# A nanobody interface with a streptococcal cytoplasmic protein

## Sequences and site

Target, a cytoplasmic protein from Streptococcus, or possibly one domain of it: MELKDFELNPEFVGKAVYQGVERAPRQVNGKPGTYTRHVLVNEKHGIFHVITPTLNKAFEFGQEVEIDGDCSFYEDYFYGRDVSPSMNVFAVGLKLVGGK

Starting binder, a nanobody of 121 residues: EVQLVESGGGLVQAGGSLRLSCAASGRTDGILYMGWFRQAPGKERTFVARIIWLIGSTYYADSVKGRFTISRDNAKNTVYLQMNSLKPEDTAIYYCAAYALGPDGYFDYYWGQGTQVTVSS

The site combined target strand residues, including Gln19, Gly20, Val21, Val39, Val41 and Ile47, with loop residues such as Glu22, Arg23 and Val83. The binder's CDR1 and CDR2 loops lay against the hydrophobic strand surface, and CDR3 ran along target residues 19 to 23. Numbering is sequential along each chain rather than by an antibody scheme.

All structures and outcomes here were computed, and no affinity was measured. Each variant was compared with the parent, meaning the best design up to that point.

## CDR3 and its polar surroundings

With aspartate in place of Tyr109, the first variant came out far ahead of the starting binder in prediction. Tyrosine had made no steady contact, whereas aspartate grazed target Arg81, a complementary charge. The binder also shifted, giving up several hydrogen bonds while its Leu32 reached target Val39 and its Tyr33 and Arg50 reached target Val83. The gain may have reflected this repositioning as much as the charge. This variant became the parent.

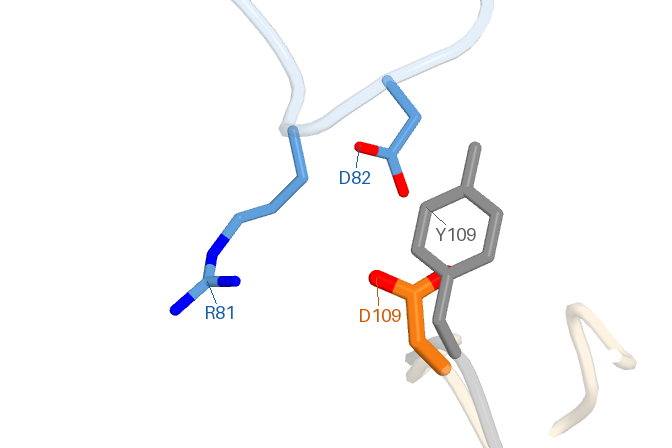
Aspartate in place of Tyr109 near target Arg81 and Asp82, with the old binder laid onto the new pose, the old side chain gray, the new one orange and target residues blue. The close-ups each come from a single predicted structure, whose polar contacts are dashed; the discussion ignores those that don't recur across predictions.

With glutamine in place of Leu101, the target was predicted to be held more weakly, and the parent stood. Both side chains only brushed target Gln19, Gly20 and Phe61, so the contacts did not explain the loss.

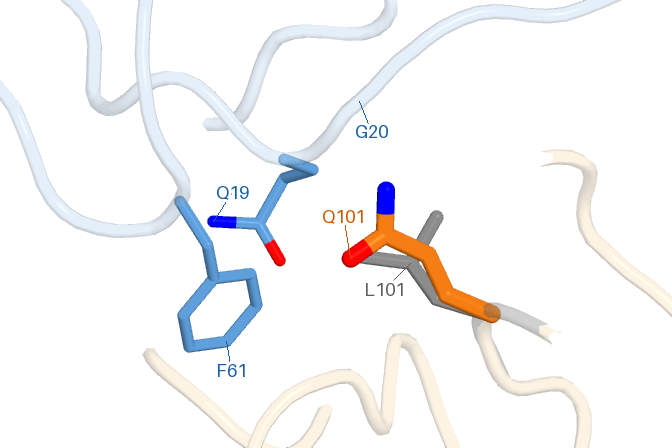
Glutamine in place of Leu101, with target Gln19, Gly20 and Phe61.

For leucine in place of Tyr99, the computed verdict was much worse binding. Tyrosine had rested against target Glu22 and hydrogen-bonded to it, while leucine lay against target Arg81 instead. A purely nonpolar side chain probably suited this charged neighbourhood poorly, and tyrosine was kept.

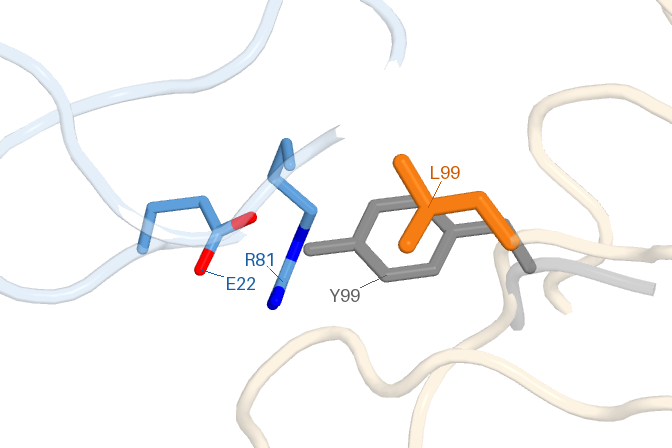
Leucine in place of Tyr99, with target Glu22 and Arg81.

## The strand surface and its margins

Swapping in aspartate in place of Leu32 and asparagine in place of Tyr106 gave a far weaker predicted binder, which was discarded. Leucine had covered target Gln19, Val39 and Ile47, and tyrosine had covered target Val21, Glu22 and Arg23. The variant had no reliable pose. Either small polar replacement could have removed essential packing.

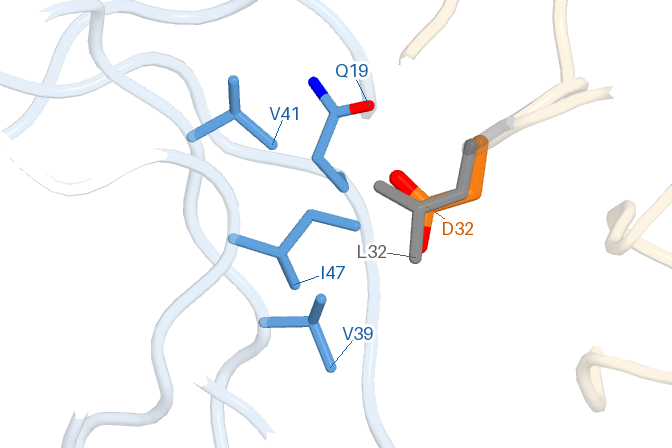
Aspartate in place of Leu32, with the variant laid onto the parent's pose beside target Gln19, Val39, Val41 and Ile47.

Introducing glutamate in place of Gly30 and serine in place of Ile52 sharply lowered predicted binding, leaving the parent unchanged. Glycine had lain at the fringe near target Phe61, and isoleucine against target Val41 and Ile47. Again no dependable pose emerged. Lost hydrophobic contact and a constrained CDR1 backbone were both plausible causes, but could not be separated.

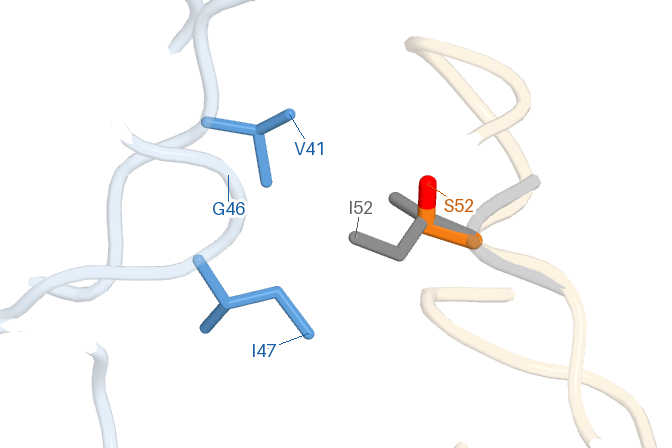
Serine in place of Ile52, with the variant laid onto the parent's pose beside target Val41, Gly46 and Ile47.

When glutamine in place of Tyr99 was modelled, it came out level with the parent and was not adopted. The hydrogen bond to target Glu22 disappeared, leaving light contact with that residue and target Arg81. Binder Phe107 lost some packing but regained a backbone hydrogen bond to target Val21. Set beside the leucine result, this suggested that polarity mattered more at position 99 than an aromatic ring.

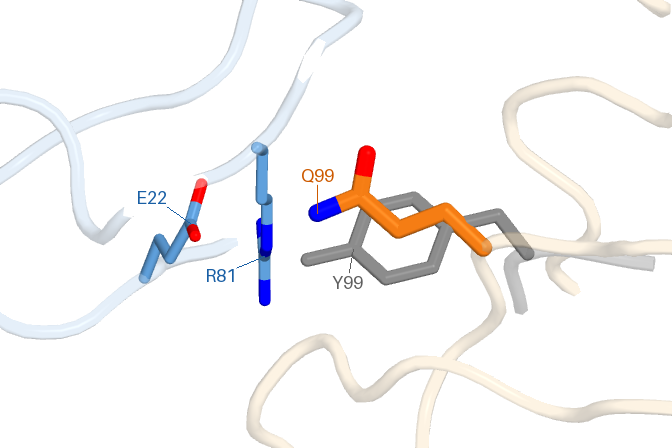
Glutamine in place of Tyr99, with target Glu22 and Arg81.

With leucine in place of Ile31 and tyrosine in place of Asp109, the predicted hold on the target weakened, so neither was kept. Light contacts from Ile31 to target Gln19 and Phe61, and from Asp109 to target Arg81, disappeared. The pose shifted, and the packing on target Val39 and Val83 gained in the first variant was lost. That reversal pointed to position 109, although Leu31 may have contributed.

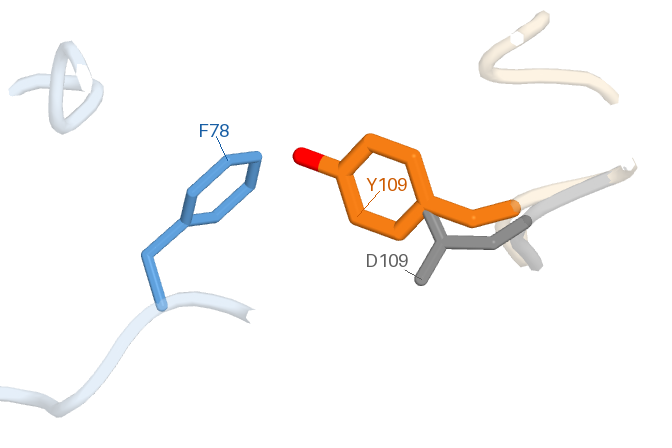
Tyrosine in place of Asp109 near target Phe78, with the old binder laid onto the new pose.

For tyrosine in place of Ile55, the modelled verdict was worse binding, and isoleucine stayed. Both residues lay against target Val41, Asn42 and Glu43. However, the binder moved, separating its Leu32, Arg50 and Leu54 from target Val39, Val83 and Val17, respectively. The larger ring apparently fitted at its neighbours' expense, despite new hydrogen bonds from CDR3.

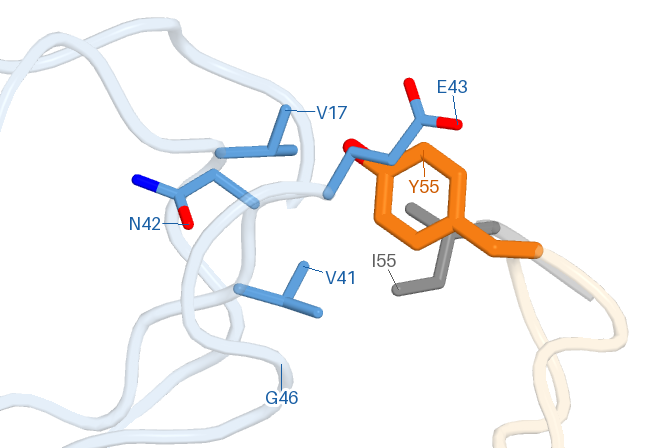
Tyrosine in place of Ile55, with target Val17, Val41, Asn42, Glu43 and Gly46.

Combining tyrosine in place of Ile55 with serine in place of Leu101 produced a much weaker predicted binder, also set aside. Position 55 kept its partners, but serine lost leucine's light contacts with target Gln19, Gly20 and Phe61, and the pose again shifted. The loss exceeded that with Tyr55 alone, suggesting that Leu101 was useful despite its modest contacts.

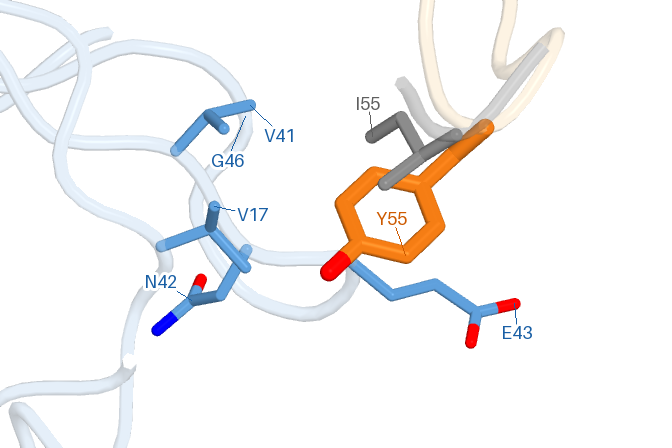
Tyrosine in place of Ile55 in the variant also carrying Ser101, with target Val17, Val41, Asn42, Glu43 and Gly46.

## The CDR loops around target Val21, Glu22 and Val41

Introducing threonine in place of Tyr106 greatly reduced predicted binding and was not carried forward. No credible pose remained. The short, branched side chain presumably could not replace the ring's broad contact with target Val21, Glu22 and Arg23.

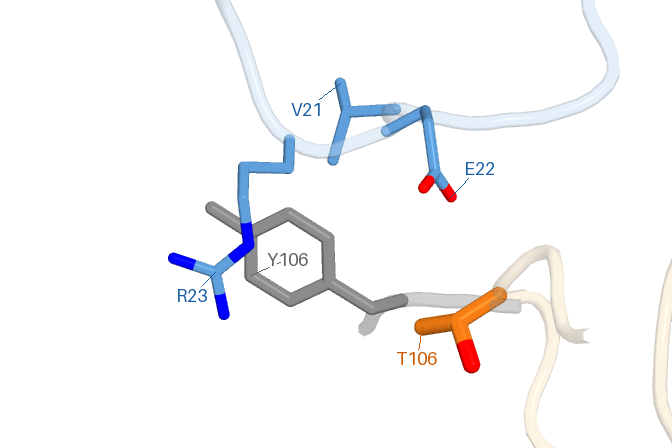
Threonine in place of Tyr106, with target Val21, Glu22 and Arg23.

Leucine in place of Phe107 came out ahead in prediction and gave the new parent. Leucine kept the packing on target Gly20, Glu22 and Val39, gave up that on target Gln19 and Val21, and formed a backbone hydrogen bond with target Val21. The smaller hydrophobic side chain may have let the two backbones pair more readily, outweighing the lost packing, which included binder Leu32 on target Val39.

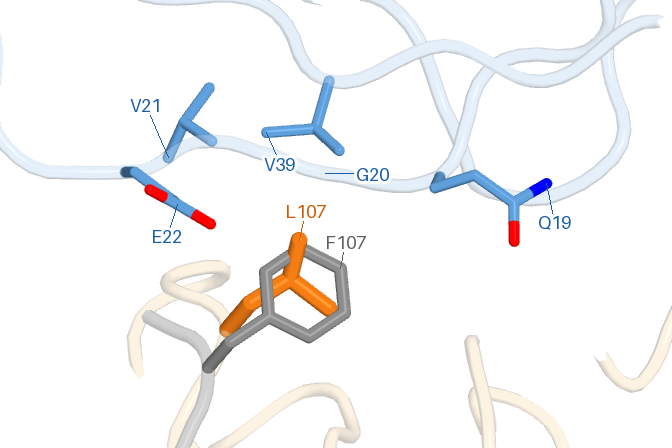
Leucine in place of Phe107, with target Gln19, Gly20, Val21, Glu22 and Val39.

With threonine in place of Leu54 and lysine in place of Tyr99, the target was expected to be held less tightly, and the pair was dropped. Leucine's packing on target Val17 and Val41 gave way to glancing contact with target Gln19 and Val41. Lysine exchanged tyrosine's hydrogen bond and packing for a salt bridge to target Glu22. This variant alone could not apportion the loss.

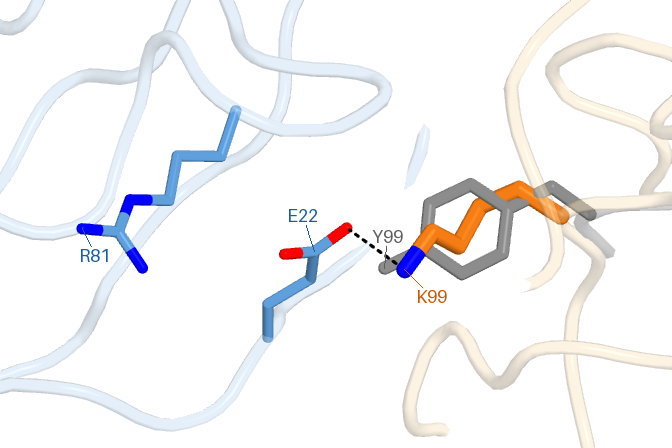
Lysine in place of Tyr99 in the variant also carrying Thr54, with target Glu22 and Arg81.

For alanine in place of Asp109, the predicted verdict was far worse binding, so aspartate remained. In this parent, Asp109 formed a salt bridge with target Arg81. Alanine made no lasting contact, and binder Arg50 came away from target Val83. The charge pair probably helped to steady this side of the interface.

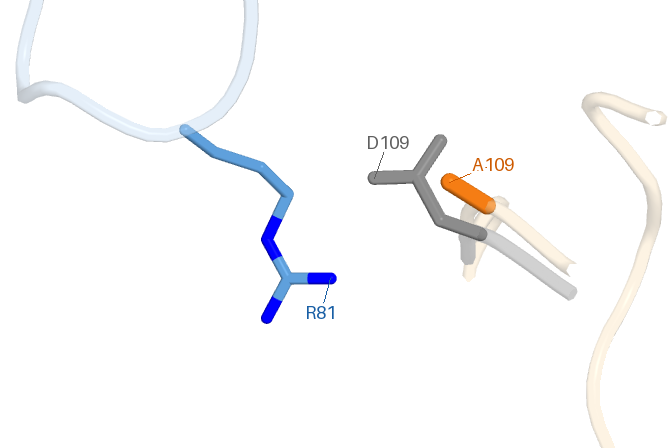
Alanine in place of Asp109, with target Arg81.

Swapping in leucine in place of Tyr106 left a much weaker predicted binder, which was not retained. Leucine still met target Val21 but no longer covered target Glu22. Hydrophobicity alone therefore seemed insufficient here.

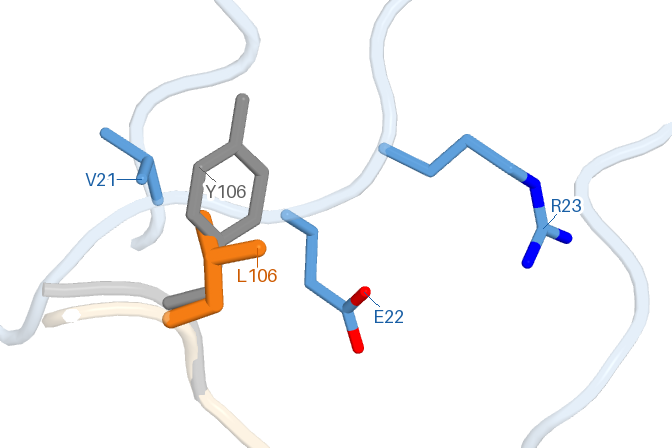
Leucine in place of Tyr106, with target Val21, Glu22 and Arg23.

Introducing proline in place of Leu54 cut predicted binding steeply, and the parent stood. Proline kept contact with target Val41 but not target Val17, while binder Tyr33 and Ile52 lost their packing on target Ile47 and Val41, respectively. Its short, rigid ring may have disturbed CDR2, and new polar contacts with target Arg81 did not compensate.

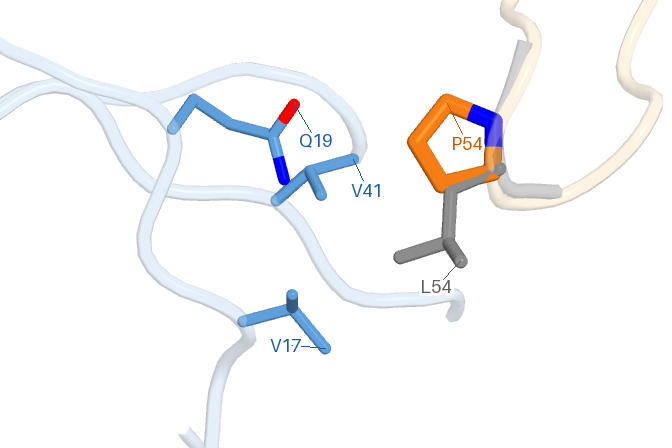
Proline in place of Leu54, with target Val17, Gln19 and Val41.

## The interface near target Glu22 and Arg81

Asparagine in place of Asp29, modelled together with lysine in place of Tyr99, came out ahead, and both passed into the parent. Position 29 only skimmed target Phe61 before and after. Lysine again replaced tyrosine's contacts with a salt bridge to target Glu22. Binder Phe37 gained packing on target Asp82, while binder Asp109 lost its bridge to target Arg81. The result suggested that Thr54 had burdened the earlier lysine variant, though Asn29 could also have helped here.

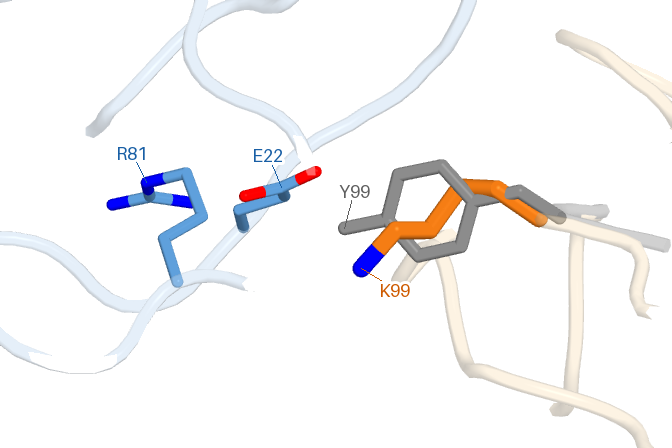
Lysine in place of Tyr99 in the variant also carrying Asn29, with target Glu22 and Arg81.

With tyrosine in place of Asp109, the target was predicted to be held about as tightly as before, and aspartate was kept. Aspartate had no steady partner in this parent, and tyrosine merely brushed target Asp82 and Val83. The value of an acid here apparently depended on whether it reached target Arg81.

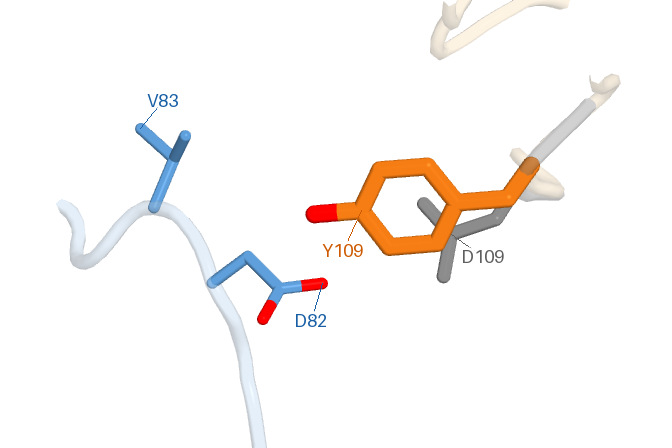
Tyrosine in place of Asp109, with target Asp82 and Val83.

For tyrosine in place of Lys99, the computed verdict was worse binding, so lysine stayed. The salt bridge to target Glu22 reverted to a hydrogen bond, with packing on target Glu22 and Arg81, and binder Asp109 recovered its own salt bridge. This reversal isolated a benefit from lysine in the presence of Asn29, probably through its complementary charge.

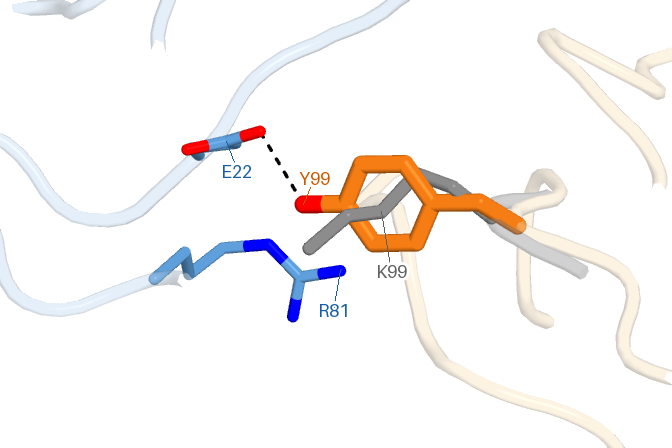
Tyrosine in place of Lys99, with target Glu22 and Arg81.

Swapping in arginine in place of Tyr106 gave a weaker predicted binder, and tyrosine was retained. Like leucine, arginine met target Val21 but lost the packing on target Glu22, and despite its charge it formed no salt bridge. The flat ring appeared better shaped to cover both residues.

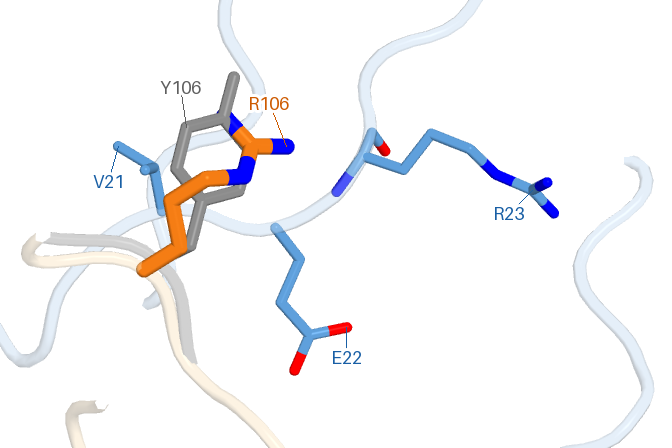
Arginine in place of Tyr106, with target Val21, Glu22 and Arg23.

## The complete interface

The best design carried Asn29, Lys99, Leu107 and Asp109. It had a confidently modelled interface and was predicted to bind far better than the starting nanobody.

Final sequence: EVQLVESGGGLVQAGGSLRLSCAASGRTNGILYMGWFRQAPGKERTFVARIIWLIGSTYYADSVKGRFTISRDNAKNTVYLQMNSLKPEDTAIYYCAAKALGPDGYLDDYWGQGTQVTVSS

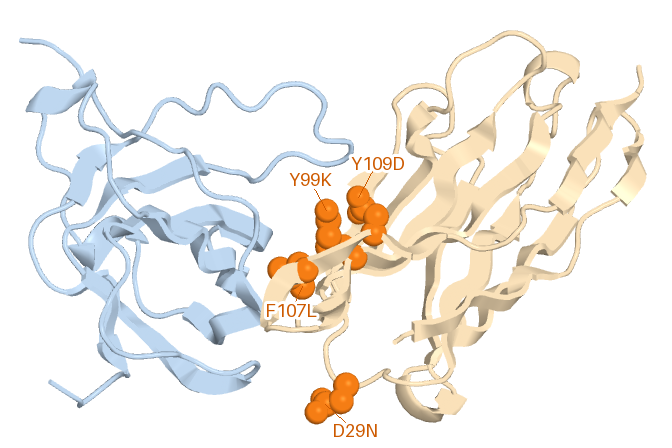
The whole final complex, with the target pale blue, the binder pale orange and side chains that differ from the start as orange spheres.

The predictions favored a binder that paired its CDR3 backbone with target Val21, as Gly105 and Leu107 did in the final design. Around that pairing, they favored tyrosine at binder position 106 over target Val21 and Glu22, leucine rather than phenylalanine at 107, and lysine at 99 facing target Glu22. Aspartate at 109 was valuable while it could reach target Arg81, but exchangeable for tyrosine once Lys99 and Asn29 were present.

Aliphatic binder residues Leu32, Ile52, Leu54 and Ile55 covered the patch formed by target Val17, Val39, Val41 and Ile47, and binder Leu101 lay against target Phe61. The predictions argued against leucine at 99, polar residues at 101, proline at 54, a bulky ring at 55 and every tested replacement of Tyr106. Small polar residues at 32, 52 and 54 also appeared unfavorable, although each was examined only alongside another replacement.